The target is diphosphoinositol polyphosphate phosphohydrolase 1-like isoform X1 from *Halichondria panicea*, possibly one domain of it.

Target sequence: MKTVLWLRSLLCWRMNGSQAQSTVAGCNGDTHILKSDRHGQMRVYDAVDGYRLRADVVCFRDTRKEEMLLVTAKSLDVWTIPGGGYEPGETFEETALREANEEAGVEGTILEYLGTFDYSVKKTRTKLFTMVVTKELDKWQDMEKCNRQRRWFSREEAVANIRVGKPWKTAWVLLALENLHSDI

Starting binder: SSSSSSSDTLTIEIRVSGDGDEPLRFILTVPATTPASVIRKVVLALLEFALFELKKKKKKKKK

Here is the predicted structure of the unmutated complex.
């Protein structure tokens, strides 16, 4: 696997302590481009590289991270985590909470920011969060509009379902589950 | 002013070269305090997916 060897070499070179200007990964907070998609919805893109700005959130029942809430994708045939496009005027934390509410019908609190993930195939830049669910609504937007379902899974079942349905998100779910959270 | 780094991050870039075109590229930026064991698992998951994507592209060309 010649590509694996090359990849590790690049990882070693990415350590860069002199990023004074790019300290909070979000140095592009004010450099957005708004474009209308073919459905009339405004999408927000990074002005420099054109990546679409998004947030995803891993929803836990509590800080023990034993159970994760997943939602059916819009296709209704696979499970995923809530997530979607950043909208002007909100923080990315607010994007994460809004998407969880709209797609999964839940409310809660952001627990962690896990990092930012760029994916060249889809040209997306996703900020990844975890949250603790404090309320589950009986009716919610995407249940009524798109028949999306939600379901609690054990941590092992959640990984298995994500790997089958949204395999590029497997790393995000592993990061969420393996990030040590102080019980104190 | 504190325009210098306010928090340390670790940037992980994975580039997987296939036949021909632009490499498949993933960039993950996480807190520098992320445990190495976690980073290893995350990188392996990304590599597994990247190799799967390259096999799909190869099959598509091969017809």
């Amino acid at each position: 696997m010649k590509t694996v060897l090359w990849l590790r070499s690049l990882l070693c070179w990415r350590m860069n302590g002199s990023q004074a200007q790019s300290t909070v990964a979000g140095c592009n907070g004010d450099t957005h481009i708004l474009k209308s998609d073919r459905h009339g919805q405004m999408r927000v893109y990074d002005a420099v590289d054109g990546y679409r700005l998004r947030a995803d959130v891993v929803c836990f029942r509590d800080t023990r991270k034993e159970e994760m809430l997943l939602v059916t994708a819009k296709s209704l045939d696979v499970w995923t985590i809530p997530g979607g496009g950043y909208e002007p005027g909100e923080t990315f934390e607010e994007t994460a909470l809004r998407e969880a509410n709209e797609e999964a019908g839940v409310e809660g609190t952001i627990l962690e920011y896990l990092g930012t993930f760029d994916y060249s195939v889809k040209k997306t830049r996703t900020k990844l969060f975890t949250m603790v669910v404090t309320k589950e609504l009986d009716k919610w937007q995407d249940m009524e509009k798109c028949n999306r379902q939600r379901r609690w899974f054990s941590r092992e079942e959640a990984v298995a379902n994500i790997r089958v349905g949204k395999p590029w998100k497997t790393a995000w779910v592993l990061l969420a589950l393996e990030n040590l959270h102080s019980d104190i | 002013s504190s325009s210098s780094s306010s928090s340390d991050t670790l940037t992980i870039e994975i580039r997987v070269s296939g036949d021909g075109d632009e490499p498949l590229r993933f960039i993950l930026t996480v807190p520098a305090t992320t445990p190495a064991s976690v980073i290893r698992k995350v990188v392996l998951a990304l590599l597994e997916f990247a190799l799967f994507e390259l096999k799909k592209k190869k099959k598509k060309k091969k017809k």

Every structure and every effect on binding described here is computed from models, not measured.

### A45L with L51M

Two substitutions on the binder's helix come together. Ala45 packs against the target's Ala171, while Leu51 lies only loosely near the target's Met1 and Thr3. A45L adds bulk, and L51M exchanges one greasy side chain for another.

The complex formed by the target and the A45L, L51M variant is predicted to be no tighter or looser than with the starting binder, which remains the best design so far. In the model, Leu45 reaches the target's Thr170, Ala171 and Leu174, and Met51 settles on Met1. The pose also shifts, which may offset what the larger side chains add.

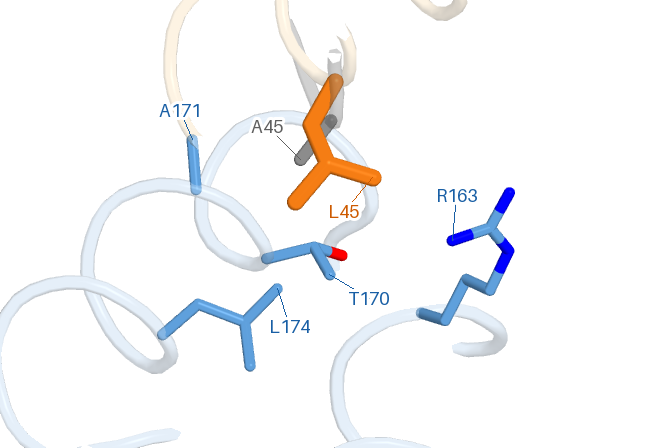
Close-up of A45L, with the old side chain in gray, the new one in orange and the target's residues, including Thr170, Ala171 and Leu174, in blue. Dashes in these pictures mark polar contacts in a single prediction; only those that persist from model to model count as bonds in the text.

### S7G, R15E and K55E

These substitutions are scattered: Ser7 in the N-terminal loop, Arg15 on the first strand, Lys55 far along the helix. Only Arg15 has a clear contact, lying against the target's Trp6. Two of the three replace a positive charge with a negative one.

In the S7G, R15E, K55E variant, recognition of the target is predicted to improve on the starting binder. All three substitutions are carried forward. The contacts do not explain the gain: Glu15 only grazes Trp6, Gly7 comes loosely near the target's Gln21, and Glu55 touches nothing. The change in overall charge may contribute, but no single substitution can be credited.

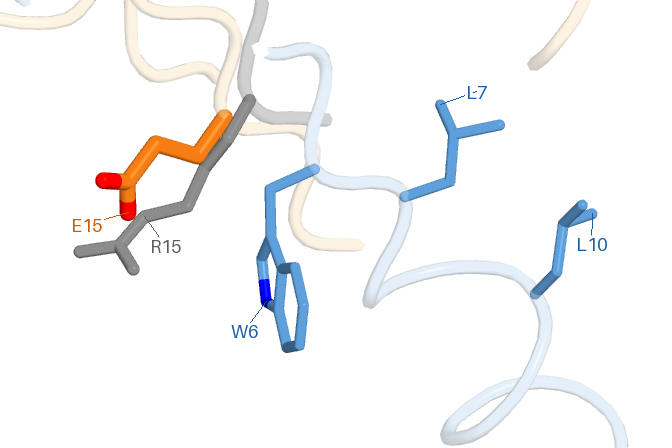
Close-up of R15E beside the target's Trp6, Leu7 and Leu10.

### E13D, L24I and R25Y

All three positions lie on the binder's strands. Glu13 sits lightly near the target's Arg8, and Leu24 packs on the target's Val121. Arg25 pairs with the target's Ser120 through its backbone, so R25Y changes a side chain that is not making those hydrogen bonds.

Flag on E13D, L24I, R25Y: a possible no-op for affinity, by prediction. The best design so far stands. The backbone pairing with Ser120 survives, and the Tyr25 side chain now packs there too. Ile24 keeps Val121, while Asp13 moves loosely toward the target's Leu10. Elsewhere, binder Ile27 gains the target's Asp118 and Val42 gains Ala171, but Phe26 and Leu46 both lose Phe117. These gains and losses may roughly cancel.

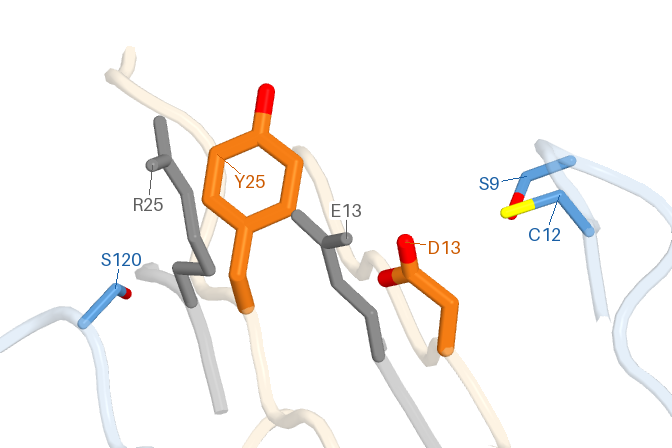
Close-up of R25Y and E13D with the target's Ser9, Cys12 and Ser120.

### L46W with F49H

Both residues are on the helix. Leu46 packs on the target's Phe117 and Ala171; Phe49 lies against Tyr119, Pro167 and Trp168. The variant places a large aromatic residue at 46 and a smaller, more polar ring at 49.

The grip of the L46W, F49H variant on the target is predicted to loosen greatly, and neither substitution is kept. Trp46 spreads over the target's Phe117, Tyr119, Ala171 and Trp172. His49 forms a hydrogen bond to Tyr119 and still touches Trp168, but it loses Pro167. Binder Phe26 also leaves Phe117, and Val38 leaves Leu175. Histidine's greater polarity may suit this greasy patch poorly, though the pair cannot be separated.

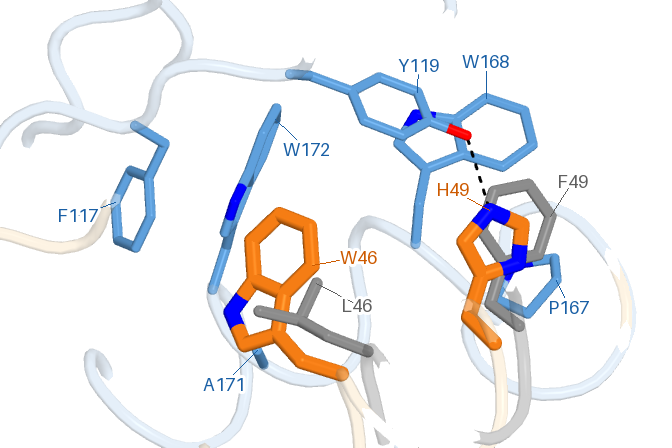
Close-up of L46W and F49H with the target's Phe117, Tyr119, Pro167, Trp168, Ala171 and Trp172.

### D8E with L47R

Asp8, in the N-terminal loop, has no steady partner on the target. Leu47, on the helix, packs on the target's Leu7. D8E keeps the charge and lengthens the side chain; L47R puts a positive charge where a greasy residue was.

It seems that the D8E, L47R variant binds the target less strongly than the best design so far, according to the prediction, so that design stays in place. Glu8 comes loosely near the target's Arg14, but Arg47 finds no steady contact. Binder Ile14 gains the target's Leu5. Losing the greasy pairing between Leu47 and Leu7 is a plausible part of the cost.

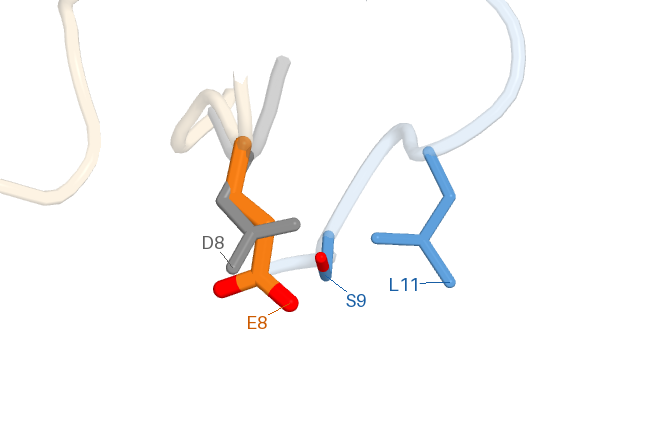
Close-up of D8E near the target's Ser9 and Leu11, with the old binder laid onto the new pose.

### I14D with R25Y

Ile14, on the first strand, makes no steady contact with the target. Arg25 again offers its backbone to the target's Ser120. I14D introduces a negative charge in place of a greasy side chain, and R25Y returns with a different partner.

The I14D, R25Y variant is a drop: it is predicted to bind the target far worse. The model gives no reliable placement, so its new contacts cannot be read. R25Y appeared earlier in a variant that came out about even, which makes I14D the likelier source of trouble. That remains an inference, since I14D is never seen alone.

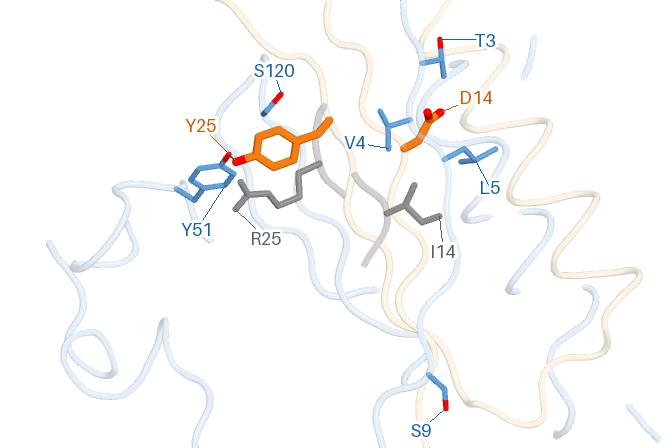
Close-up of R25Y and I14D with target residues including Thr3, Val4, Leu5 and Ser120.

### I27L with K41Y

Ile27, on the second strand, pairs backbone to backbone with the target's Asp118. Lys41, on the helix, forms a salt bridge with the target's Glu178. I27L makes a small change of shape, whereas K41Y removes a positive charge.

The complex formed by the target and the I27L, K41Y variant is likely much looser than with the best design so far, as modelled. Neither substitution is retained. The binder's position is too uncertain to name new contacts. Tyrosine cannot replace lysine's charge opposite Glu178, which may matter, but I27L could also contribute.

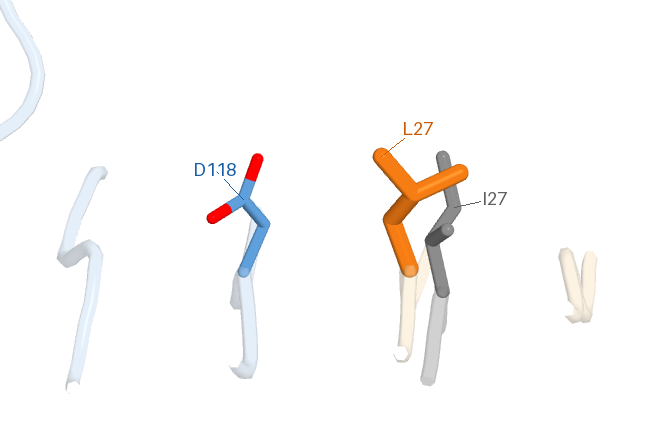
Close-up of I27L beside the target's Asp118.

### D8A with F26S

Asp8 still lacks a steady partner. Phe26, on the second strand, packs on the target's Phe117 and Tyr119. D8A removes a charge, and F26S replaces an aromatic ring with a small polar side chain.

In the D8A, F26S variant, recognition of the target is predicted to be poorer than in the best design so far, which is left unchanged. Ser26 keeps some contact with Phe117 but loses Tyr119, and Ala8 touches nothing steadily. Serine's lack of an aromatic ring probably leaves Tyr119 less well covered.

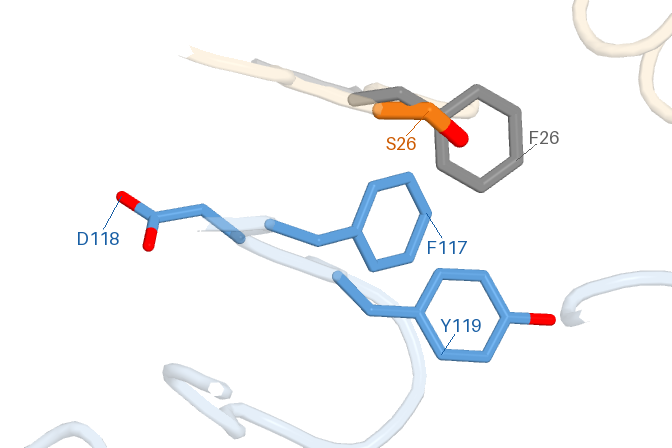
Close-up of F26S with the target's Phe117, Asp118 and Tyr119.

### V38A with L46Q

Both positions are on the helix. Val38 packs on the target's Leu175 and Glu178, and Leu46 on Phe117 and Ala171. V38A trims a greasy side chain; L46Q makes one polar.

Flag on V38A, L46Q: a possible affinity gain, by prediction. Both substitutions join the best design so far. Ala38 keeps Glu178 but gives up Leu175. Gln46 has only loose contact with the target's Trp168, Ala171 and Trp172. On the neighboring strand, Ile27 gains Asp118 while Phe26 loses Phe117. On balance, the listed contacts do not account for the improvement.

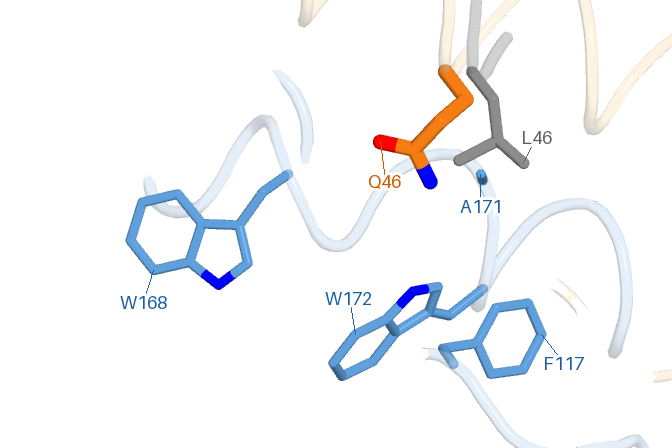
Close-up of L46Q with the target's Phe117, Trp168, Ala171 and Trp172.

### R25H, A45P and F49L

Arg25 makes its usual backbone pairing with the target's Ser120. On the helix, Ala45 packs on Ala171, and Phe49 on Pro167 and Trp168. The variant puts a histidine on the strand, a proline within the helix, and a greasy but non-aromatic residue at 49.

The grip of the R25H, A45P, F49L variant on the target is predicted to loosen greatly, so none of the three is adopted. His25 preserves the backbone bonds. Pro45 moves from Ala171 to the target's Leu174, and Leu49 keeps Trp168 but loses Pro167. Some contacts appear elsewhere, including a hydrogen bond from binder Glu53 to the target's Tyr119. Proline generally fits poorly in the middle of a helix, which may outweigh these additions.

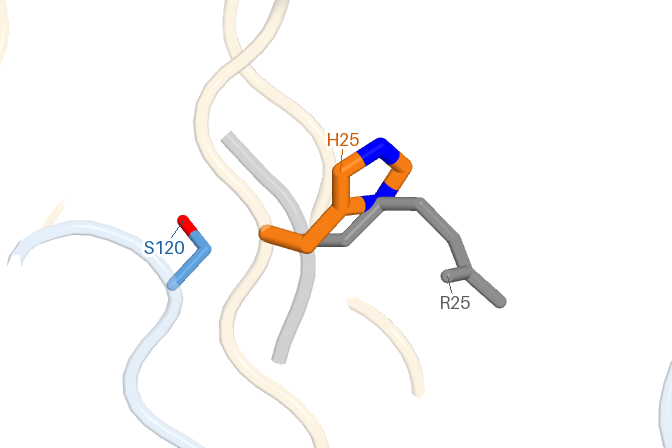
Close-up of R25H beside the target's Ser120.

### V42M with F49M

Val42 packs on the target's Leu175, and Phe49 on Pro167 and Trp168. Both helix positions receive methionine, which is longer than valine and, unlike phenylalanine, has no ring.

It seems, from the prediction, that the V42M, F49M variant binds the target far less strongly than the best design so far, which is kept. The model does not settle on a trustworthy pose, so the new contacts remain unknown. Losing the aromatic ring at 49 is a reasonable suspect, but the two substitutions cannot be told apart.

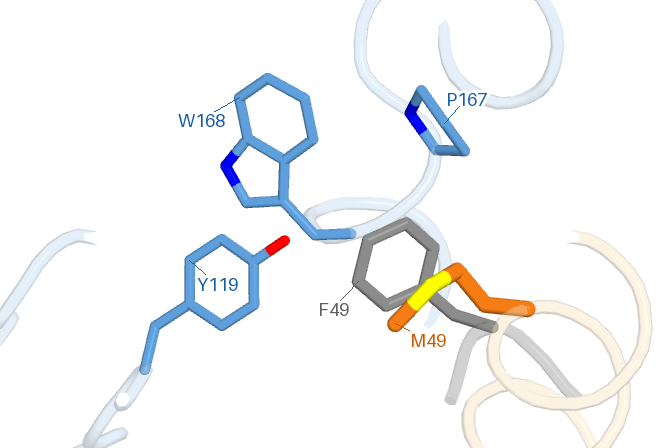
Close-up of F49M with the target's Tyr119, Pro167 and Trp168.

### F26H with V42A

Phe26 now packs on the target's Tyr119 alone, and Val42 on Leu175. F26H makes the ring more polar without removing its aromatic character. V42A shortens a greasy side chain on the helix.

The F26H, V42A variant is a keeper: it is predicted to bind the target better, and both substitutions are carried forward. His26 stays on Tyr119, while Ala42 touches both Ala171 and Leu175. Elsewhere, binder Pro35 reaches the target's Asn179, Ala45 reaches Thr170, and Glu53 forms a hydrogen bond to Tyr119. Keeping a ring at 26 may help preserve the contact with Tyr119, though the gain belongs to the pair.

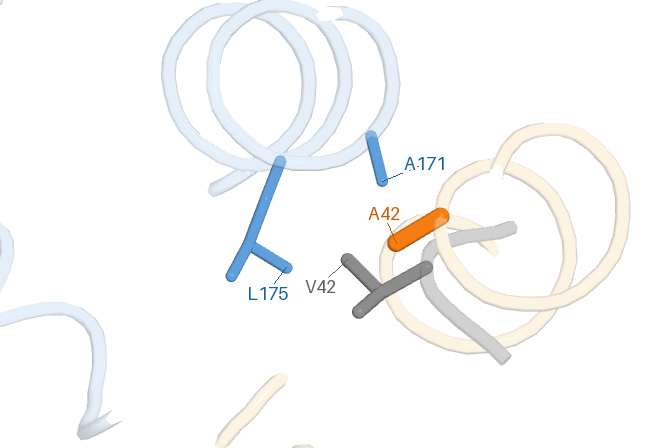
Close-up of V42A with the target's Ala171 and Leu175.

### E13D with L28I

Glu13 lies loosely near the target's Trp6, and Leu28 packs on the target's Phe117. Both substitutions are conservative: one shortens an acid, the other changes the branching of a greasy side chain.

The complex formed by the target and the E13D, L28I variant is likely no different in strength from that of the best design so far, by prediction. That design is unchanged. Asp13 now packs on the target's Arg8, and Ile28 holds its place on Phe117. The similar chemistry at both positions fits the even result.

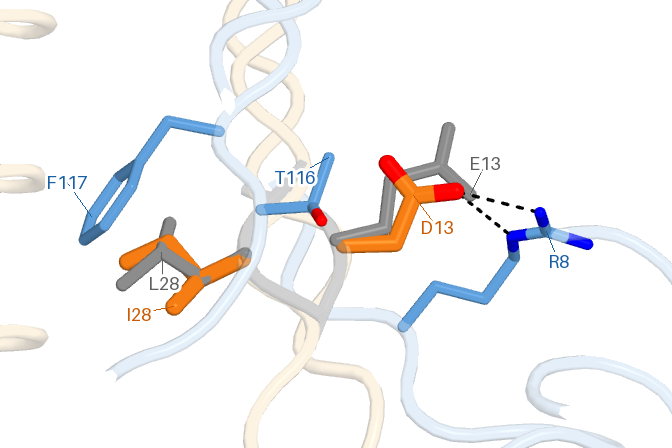
Close-up of E13D and L28I near the target's Arg8, Thr116 and Phe117, with the old binder laid onto the new pose.

### D8E, L10G and E53D

Asp8 and Leu10 have no steady contact with the target. Glu53, on the helix, packs on the target's Tyr119 and forms a hydrogen bond to it. L10G removes a side chain from the first strand, while D8E lengthens an acid and E53D shortens one.

In the D8E, L10G, E53D variant, recognition of the target is predicted to be poorer than in the best design so far, and the substitutions are set aside. Glu8 comes loosely near the target's Met15, and Gly10 near Trp13 and Arg14. Asp53 has only faint contact with Tyr119 and Val121, and the hydrogen bond is gone. Aspartate's shorter reach may explain that loss, but the overall result belongs to all three.

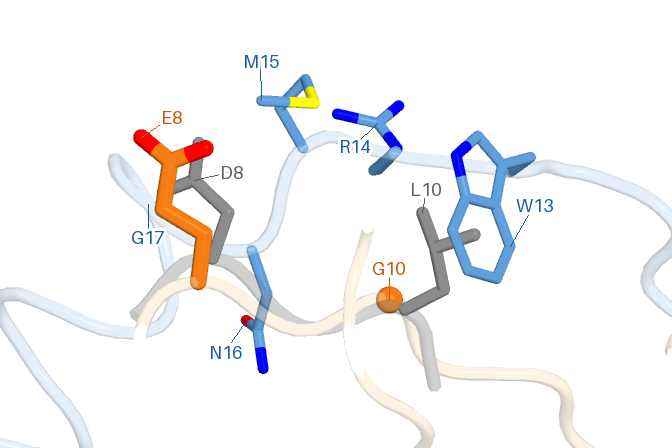
Close-up of D8E and L10G with the target's Trp13, Arg14, Met15, Asn16 and Gly17, and the old binder laid onto the new pose.

### T29V, F49I and L51M

Thr29 pairs backbone to backbone with the target's Thr116. Phe49 packs on Tyr119, Pro167 and Trp168, and Leu51 has no steady contact. T29V removes a polar group, F49I an aromatic ring, and L51M keeps a greasy character.

Flag on T29V, F49I, L51M: a possible affinity loss, and a large one by prediction. The best design so far stays as it is. Val29 keeps its backbone pairing, and Met51 still touches nothing steadily. Ile49 holds Pro167 and Trp168 but loses Tyr119. Binder Ala45 also loses Thr170, and Gln46 loses Ala171. The missing ring at 49 may be part of the cause.

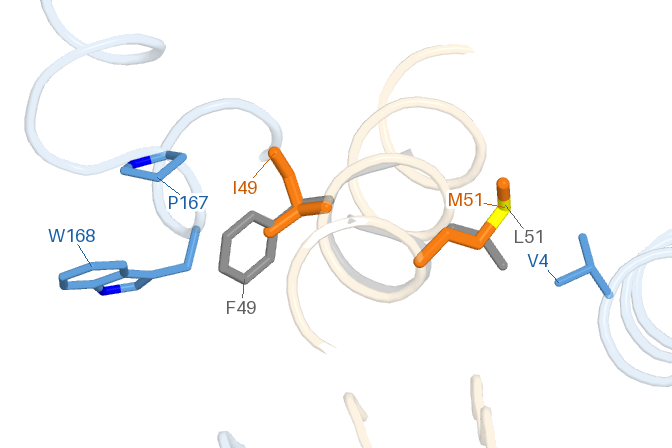
Close-up of F49I and L51M with the target's Val4, Pro167 and Trp168, and the old binder laid onto the new pose.

### I12V with P35R

Ile12, on the first strand, has no steady contact with the target. Pro35, in the loop before the helix, packs on the target's Asn179. I12V trims a greasy side chain, and P35R introduces a long, positively charged one.

The grip of the I12V, P35R variant on the target is predicted neither to tighten nor to loosen, so neither substitution is taken up. Arg35 adds a backbone hydrogen bond to Asn179 and packs on both Asn179 and Leu180. Val12 lies loosely near the target's Arg8. The contacts do not show why these additions bring no predicted gain.

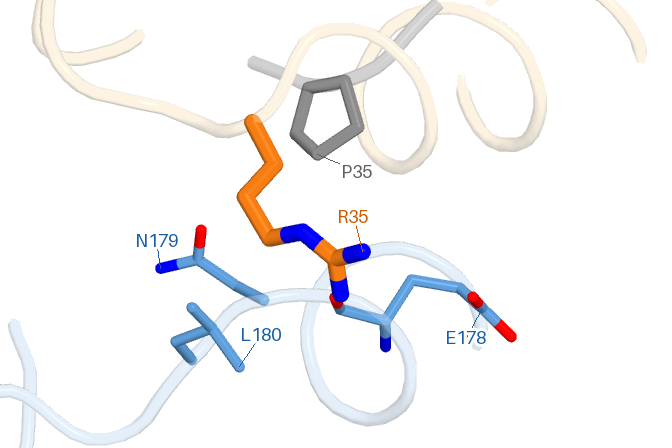
Close-up of P35R with the target's Glu178, Asn179 and Leu180.

### What this target wants from a binder

The overall best design is the one carrying S7G, R15E, K55E, V38A, L46Q, F26H and V42A. It is predicted to bind far better than the starting binder.

Best binder: SSSSSSGDTLTIEIEVSGDGDEPLRHILTVPATTPASAIRKAVLAQLEFALFELEKKKKKKKK

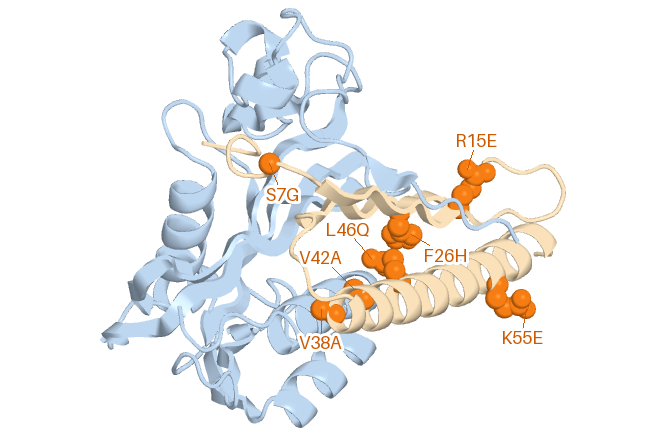
The whole complex, with the target in pale blue, the binder in pale orange, and the side chains that differ from the start shown as orange spheres.

The predictions favor a binder that joins the target in two ways: a strand that pairs along its edge, and a helix that lies across its greasy and charged patches.

On the strand, binder residues 25, 27 and 29 pair through their backbones with the target's Ser120, Asp118 and Thr116. At 25, the pairing persists with arginine, tyrosine or histidine in the models that can be read, so the side chain seems less important there than the strand itself. Position 26 favors an aromatic ring against Tyr119: histidine came with a gain, serine with a loss. Position 28 wants a greasy side chain on Phe117, and leucine or isoleucine appears to serve.

On the helix, Phe49 is the clearest residue to keep. Histidine, leucine, methionine and isoleucine all came with large predicted losses, though always beside other substitutions. Small alanines suit positions 38 and 42, next to Glu178 and Leu175. Position 45 tolerates alanine or leucine, but proline is best avoided. At 46, glutamine came with a gain and tryptophan with a large loss, neither tested alone.

Charge matters where it has a partner. Lys41 faces Glu178, and Glu48 forms a salt bridge with Arg163; the latter was never varied. Glu53 is worth keeping for its hydrogen bond to Tyr119. Away from these partners, a charge in place of a greasy residue is a risk, as the variants with I14D and L47R suggest.

Finally, more contacts do not guarantee a better prediction. Some variants gained contacts without improving, and some of the improvements have no clear explanation in the contacts at all.